An antibody Fv against a PqqD family protein

The starting design was an antibody Fv that sat across two helices of a PqqD family protein from Megasphaera massiliensis. Every structure and binding outcome here came from computational prediction, with nothing measured at the bench.

Target (possibly one domain of the protein): MEYKVVYDWIKDKKPLNKALKSKDNQDLLIVCSSSLDIYYFNTTAALILKAANGKNTVDEIKKMFLMRFEVDESQLETDLVDTIRDLQWKNLIVLEA

Starting design: VH: QVQLVQSGAELKKPGASVKLSCKASGYTSTDVLISWVKQATGQGLEWIGEIFPQFDVTYYNEKFKGRATLTADKSTSTAYMELRSLRSEDSAVYFCARKNRNLGEIIWGTGTTVTVSS VL: DIQMTQSPSSLSASVGDRVTITCKASDHIYKSLAWYQQKPGQAPRLLISGASTLQTGVPSRFSGSGTGKDYTLTISSLQPEDFATYYCQQLKGWPLTFGGGTKVEIK

In silico complex, binder last:
Amino acid sequence: MEYKVVYDWIKDKKPLNKALKSKDNQDLLIVCSSSLDIYYFNTTAALILKAANGKNTVDEIKKMFLMRFEVDESQLETDLVDTIRDLQWKNLIVLEA
Amino acid sequence: QVQLVQSGAELKKPGASVKLSCKASGYTSTDVLISWVKQATGQGLEWIGEIFPQFDVTYYNEKFKGRATLTADKSTSTAYMELRSLRSEDSAVYFCARKNRNLGEIIWGTGTTVTVSS
Amino acid sequence: DIQMTQSPSSLSASVGDRVTITCKASDHIYKSLAWYQQKPGQAPRLLISGASTLQTGVPSRFSGSGTGKDYTLTISSLQPEDFATYYCQQLKGWPLTFGGGTKVEIK
């Protein structure tokens, strides 16, 4: 499936963080899922989880990354799709309308 | 042209708190990133943290161990940094810096001197 | 945390000299690096972003290069107004650490 097509489908969705707990530890975010699994996340996933308040769209989260990082927008969209799929798989976010 | 005006010098005792302000004048955008930087007298630059007001997101340097709090008031285009439990080594000039995505520039504030002495 | 080792800590040079300042990161930073100039009593001024992108209004004698962990700021022909302290900052990951600074003194 084309990453552009997937991005366009999710860009207006609003991620909501479903983690039970999270804690910053140096340059990692330590996250406990609802199934009590422990995950460690670096910059990209950590920033998504911190912005996933049910009010920011995926497209708005992309803009936040573009403000912070010098990255190619098309590559960032691909990375966001991959990261969001991973977070959904881990039961750490849901995408709301 | 945007300018960042920071609050005036502060003299504090150990254990007190200080809340510094950084106000943008001129054109202001909601798509901003505001960083805070410490420079002790004769020393280098140390990053304290940053805030993305529009997205309600902050990041902190762990070295400040939860003593720093970054906030912003979008209606007044003013960012704030509160530093609690002040120590003598907190004596420094504190800068704010603002990045606007659409301009690609970083604008630095004028700095606020904080002196912590018994 | 990514440590930024900046060298030299100070140098003296004559007007017209080529000056080279280096920053070495403790981990790969993928050109996510800024260079700043700071004169006494002033706020820092952004010179270079993205390791090599010269900022508007910065003289063309300033240039930046590097990749991976190793980055360089070059002043091709030092001028009297270049007396200042120079800092690098990595922007790859939090905390956004600075190098220790290089004080450039004009002979």

Numbering runs sequentially along each chain, and residues without a VH or VL label belong to the target. In CDR-H2, VH Phe52, Phe55, Val57 and Tyr59 covered a helical surface that included Leu47, Lys50, Met64 and Met67. Arg68 formed a salt bridge with VH Glu50 and lay against CDR-L3. Each variant was compared with the parent sequence, meaning the best design up to that point.

The first variant combined VH D31S, VL S49L and VL L96K. VH Asp31 had grazed Met67, VL Ser49 had grazed Glu70, and VL Leu96 had rested on Arg68. By the model's reckoning, it was a far weaker binder. No reliable pose emerged, though a lysine beside Arg68 could plausibly have repelled it.

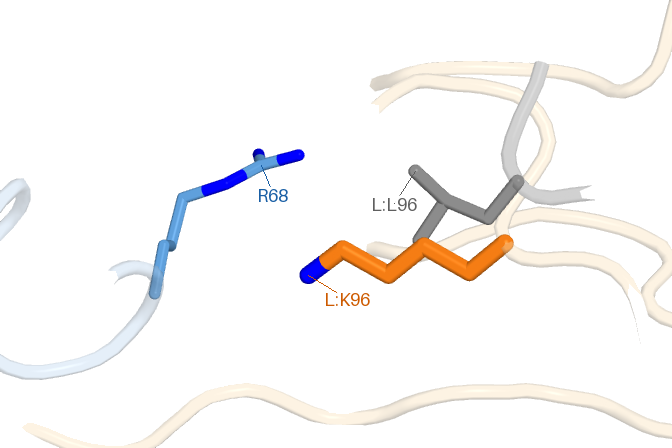
VL L96K beside Arg68, with the old side chain gray, the new one orange and target residues blue. The close-ups each come from a single predicted structure, whose polar contacts are dashed; the discussion ignores those that don't recur across predictions.

VH F55R came with VL S49F. VH Phe55 had hydrogen-bonded to Asn56 through the backbone and lain against Glu60, Met64 and Met67, while VL Ser49 had skimmed Glu70. Our calculations indicated that the pair strongly disfavored complex formation. The model could not place the binder confidently; arginine may have been a poor partner for the methionines.

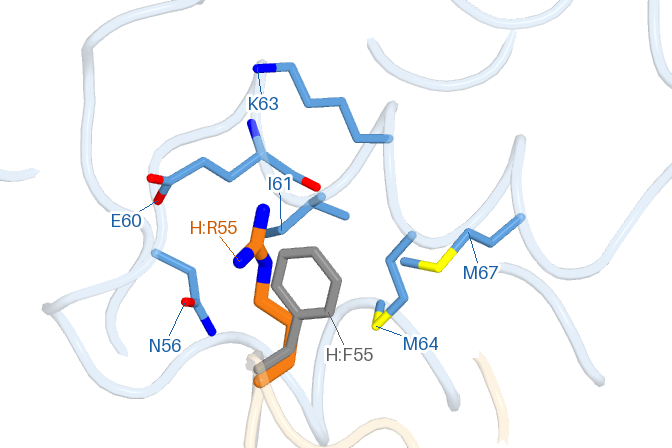
VH F55R, laid onto the parent pose, near Asn56, Glu60, Met64 and Met67.

VH F55N replaced the same ring, alongside VL G50H at a glycine that had brushed Glu70. With these swaps, the target was expected to be held much more weakly. The pose was again uncertain, perhaps because a small amide could not cover the nonpolar patch.

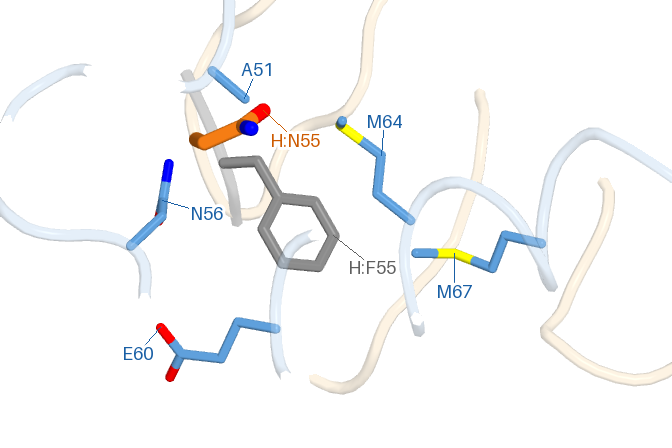
VH F55N, laid onto the parent pose, near Asn56, Met64 and Met67.

Next came VH Y59V, VH R101N and VL L96A. VH Tyr59 had leaned on Leu47 and Lys50, VH Arg101 had grazed Lys63 and Met67, and VL Leu96 had rested on Arg68. The swaps yielded a tighter predicted binder and were kept. The smaller residues only brushed Leu47, Met67 and Arg68, respectively, but VH Glu50 now packed against Arg68 and VL Gly93 made a backbone hydrogen bond to it. Trimming may have let Arg68 settle in.

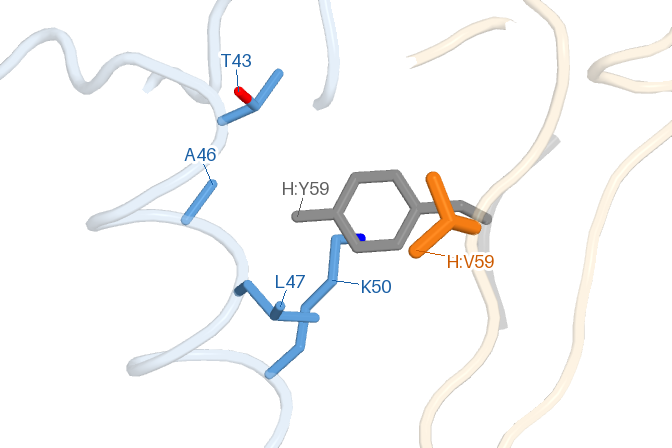
VH Y59V near Leu47 and Lys50.

VH E50W replaced the salt-bridge partner of Arg68, and VH L103I altered a leucine lying against Glu70. In the model, this variant performed far worse than the parent sequence. It had no dependable pose, possibly because tryptophan added bulk and could not balance the arginine's charge.

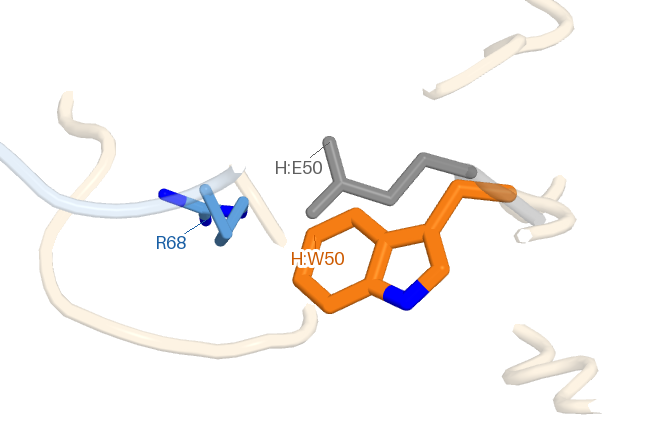
VH E50W beside Arg68.

VH N101A and VL S32D changed residues that had lightly touched Met67 and Glu70, respectively. Scoring suggested essentially unchanged binding, and the parent sequence stayed. The alanine still grazed Met67. The aspartate packed against Glu70 and hydrogen-bonded to its backbone, but the neighboring negative charges may have cancelled that benefit.

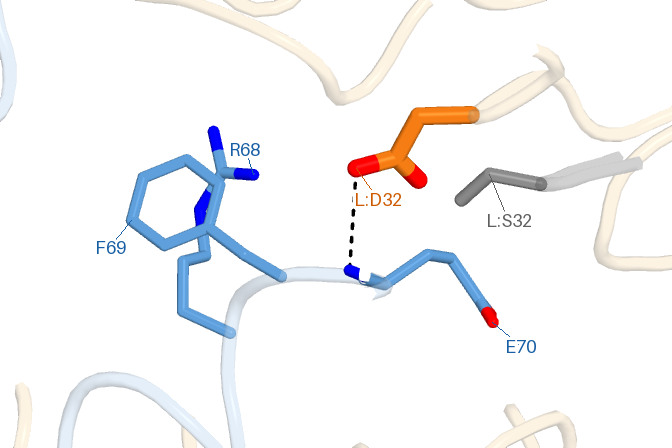
VL S32D near Arg68, Phe69 and Glu70.

VH L33S and VH N100I replaced two residues that had skimmed Met67, the leucine also reaching Arg68. The model judged this a much weaker binder. Neither new residue kept steady contact, and hydrogen bonds from VH Lys99 to Met67 and VL Gly93 to Arg68 disappeared. Serine was probably too small to support this end of the helix.

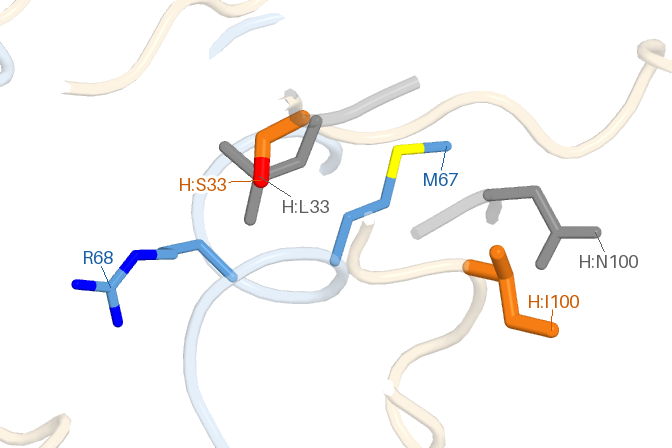
VH L33S and VH N100I near Met67 and Arg68.

VH L33I revisited that leucine, together with VL G93K at the glycine whose backbone bonded to Arg68. Our calculations indicated that the pair favored complex formation, and both were carried forward. VH Ile33 packed against Met67 and Arg68, whereas VL Lys93 merely grazed Arg68. The branched nonpolar side chain likely fitted better, though neither swap was tried alone.

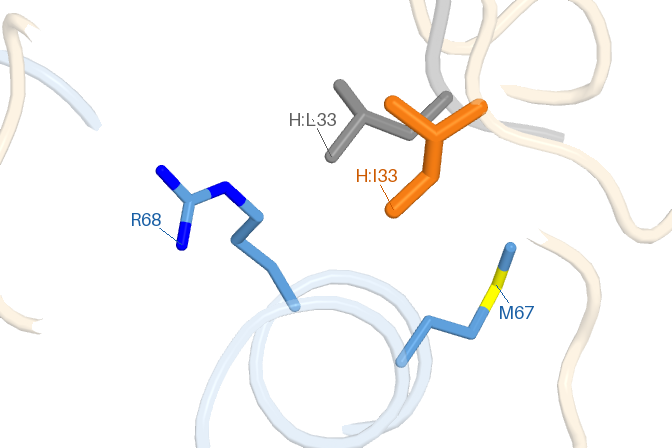
VH L33I beside Met67 and Arg68.

VH F55N returned with VH V57N and VL L91Y. VH Phe55 had covered both methionines, VH Val57 had sat on Ala51 and Met64, and the VL Leu91 backbone had bonded to Arg68. The predicted hold on the target became far weaker. No trustworthy pose resulted; two amides presumably suited the greasy surface poorly.

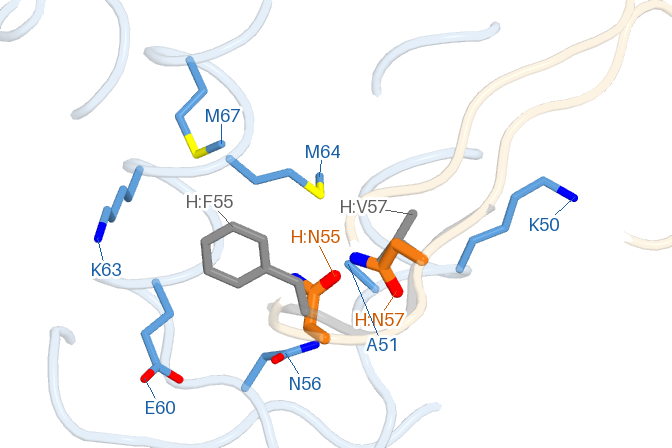
VH F55N and VH V57N, laid onto the parent pose, near Ala51, Met64 and Met67.

VH E50L and VL L91I changed two partners of Arg68, one through a salt bridge and the other through a backbone hydrogen bond. They yielded a far looser binder in the prediction, with no settled pose. Leucine was nearer glutamate's size than tryptophan had been, which pointed to the missing charge as a likely cause.

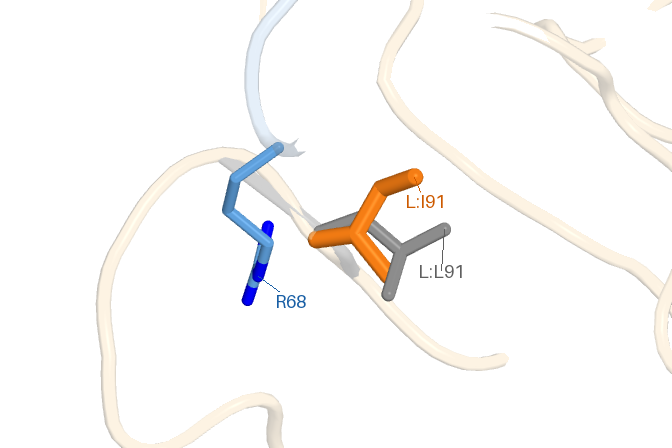
VL L91I, laid onto the parent pose, beside Arg68.

VL K92N and VL P95S both lay in CDR-L3, where the lysine had brushed Phe69 and the proline had made no steady contact. This variant performed better in the model and became the parent sequence. VL Asn92 grazed Thr43 and Phe69, while VL Ser95 hydrogen-bonded to Asp27 through both backbone and side chain. Proline has no donor for such bonds, which may explain the gain.

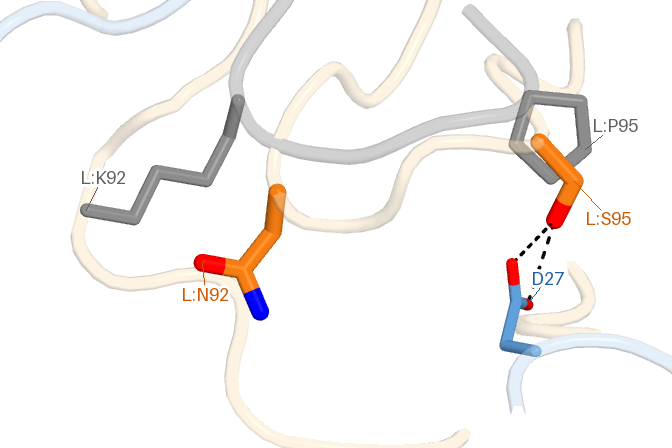
VL K92N and VL P95S, with the target's Asp27.

VH F55S replaced the ring spanning Asn56 to Met67, and VH N102D changed a residue that had grazed Met67. Scoring suggested much poorer binding. The serine kept the backbone bond to Asn56 but none of the packing, and the aspartate had no steady contact. The backbone bond alone was apparently not enough.

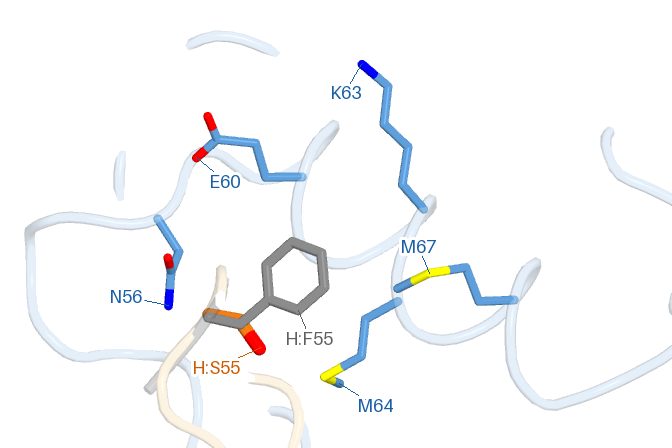
VH F55S near Asn56, Met64 and Met67.

VH N102R altered that same asparagine near Met67, alongside VL T53K at a threonine with no lasting target contact. By the model's reckoning this was a stronger binder, and both swaps were adopted. VH Arg102 lay against Leu66, VL Lys53 formed a salt bridge with Glu70, and VH Asn101 gained a backbone-to-backbone bond with Met67. Long, positive side chains seemed to suit this edge beside an acidic loop residue.

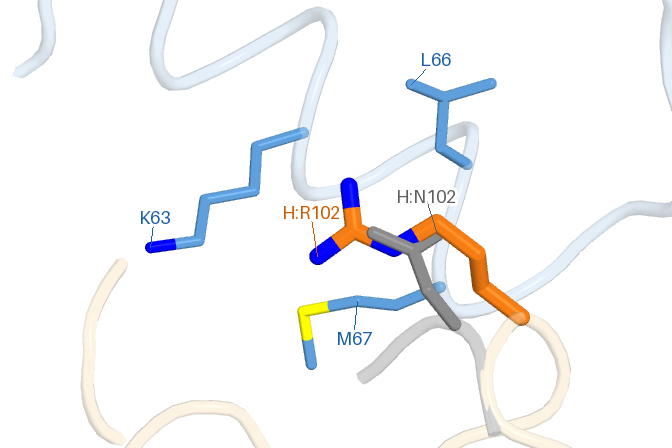
VH N102R near Lys63, Leu66 and Met67.

VL K93G was paired with VL W94Y. Both old residues had touched Asp27 and made backbone bonds to Arg68, and the tryptophan had also spread over Asp24, Leu28, Thr43, Ala46 and Lys50. Our calculations indicated that the pair disfavored complex formation. The glycine kept its bond and the tyrosine gained hydrogen bonds to Asp24, Lys50 and Thr43, but packing on Asp27 and Leu28 was lost. Broad coverage may have mattered more than added polar bonds.

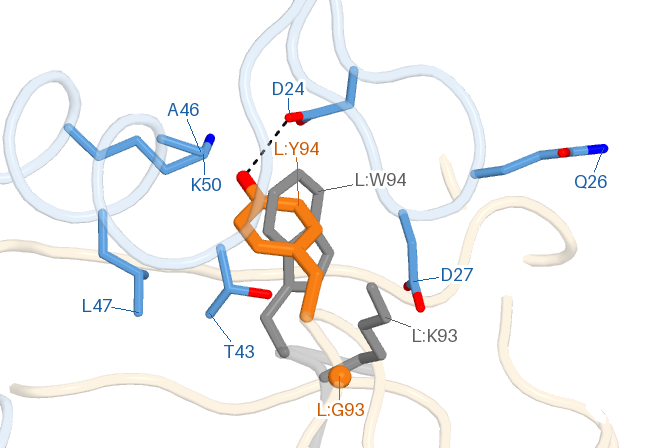
VL W94Y and VL K93G near Asp24, Asp27, Thr43 and Lys50.

VH E50T replaced the salt-bridging glutamate, and VH N101Y replaced an asparagine bonded to the backbones of Met67 and Arg68. The target was predicted to be held far more weakly. The threonine lost steady contact, and the tyrosine traded those bonds for packing on Leu66 and Met67. As in the other VH Glu50 swaps, Arg68 lost its counter-charge, the likeliest cause.

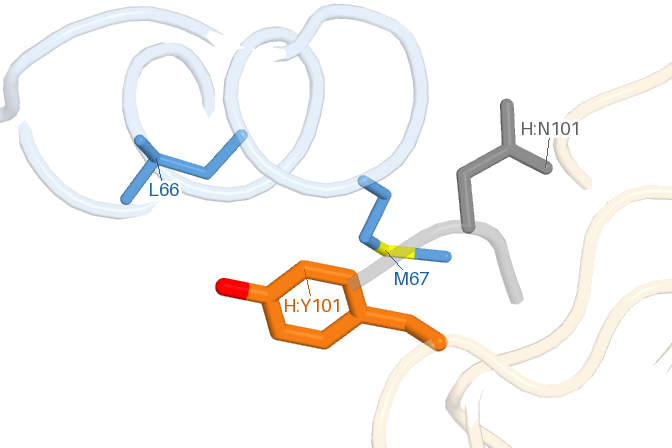
VH N101Y near Leu66 and Met67, with the old binder laid onto the new pose.

VH F55Y, VH V57Y and VL L91H changed the ring over the methionines, the valine on Lys50, Ala51 and Met64, and a leucine against Arg68. They yielded a looser predicted binder. The pose shifted, and although both tyrosines still covered Met64 and the histidine reached Glu70, VH Asp31 lost its salt bridge with Lys63. The extra bulk may have nudged the binder out of place.

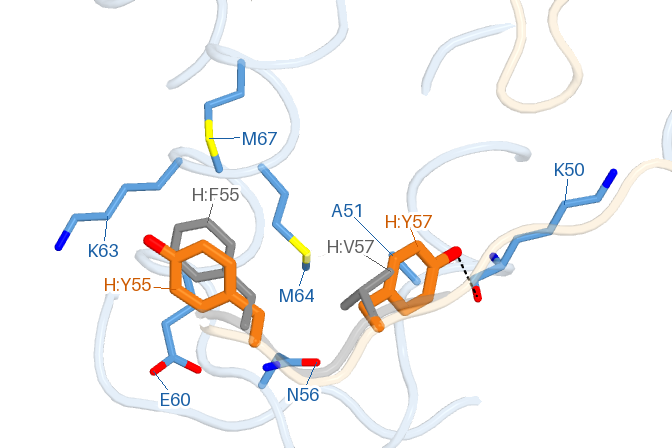
VH F55Y and VH V57Y near Ala51, Met64 and Met67, with the old binder laid onto the new pose.

VH V59G and VH N100Y replaced a valine resting on Lys50 and an asparagine skimming Met67. In the model, this variant performed far worse. The glycine lost contact, the tyrosine only grazed Met67, and VH Arg102 left Leu66 as CDR-H3 contacts rearranged. Glycine may have trimmed too much, although both swaps of VH Asn100 had come in much poorer variants.

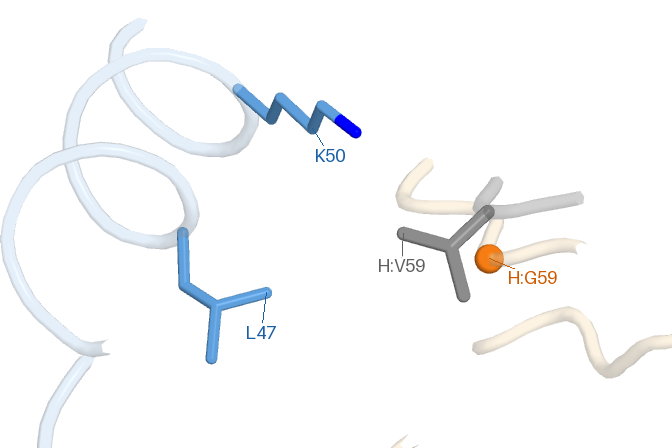
VH V59G near Leu47 and Lys50.

The best design was therefore the variant that added VH N102R and VL T53K. It also carried VH L33I, Y59V and R101N, and VL K92N, G93K, P95S and L96A. Its interface was modelled confidently, and its predicted binding far exceeded that of the start.

Final design: VH: QVQLVQSGAELKKPGASVKLSCKASGYTSTDVIISWVKQATGQGLEWIGEIFPQFDVTVYNEKFKGRATLTADKSTSTAYMELRSLRSEDSAVYFCARKNNRLGEIIWGTGTTVTVSS VL: DIQMTQSPSSLSASVGDRVTITCKASDHIYKSLAWYQQKPGQAPRLLISGASKLQTGVPSRFSGSGTGKDYTLTISSLQPEDFATYYCQQLNKWSATFGGGTKVEIK

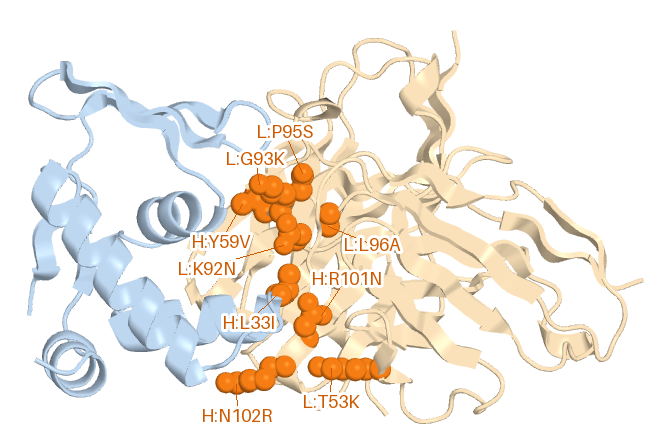
The final complex, with the target pale blue, the binder pale orange and side chains that differ from the start as orange spheres.

Because swaps always came in groups, the lessons for single positions remained inferences. The predictions favored a core of VH Glu50 paired with Arg68, CDR-L3 backbone bonds to that arginine, and nonpolar cover for Met64 and Met67 from VH Ile33, Phe52, Phe55 and Val57. Around it they favored a broad ring at VL 94, a hydrogen-bond donor at VL 95 facing Asp27, modest side chains at VH 59 and VL 96, and long positive ones at VH 102 and VL 53. They argued against removing the acid at VH 50, putting polar residues over the methionines, adding bulk at VH 57 or VH 100, and placing a positive charge at VL 96 beside Arg68.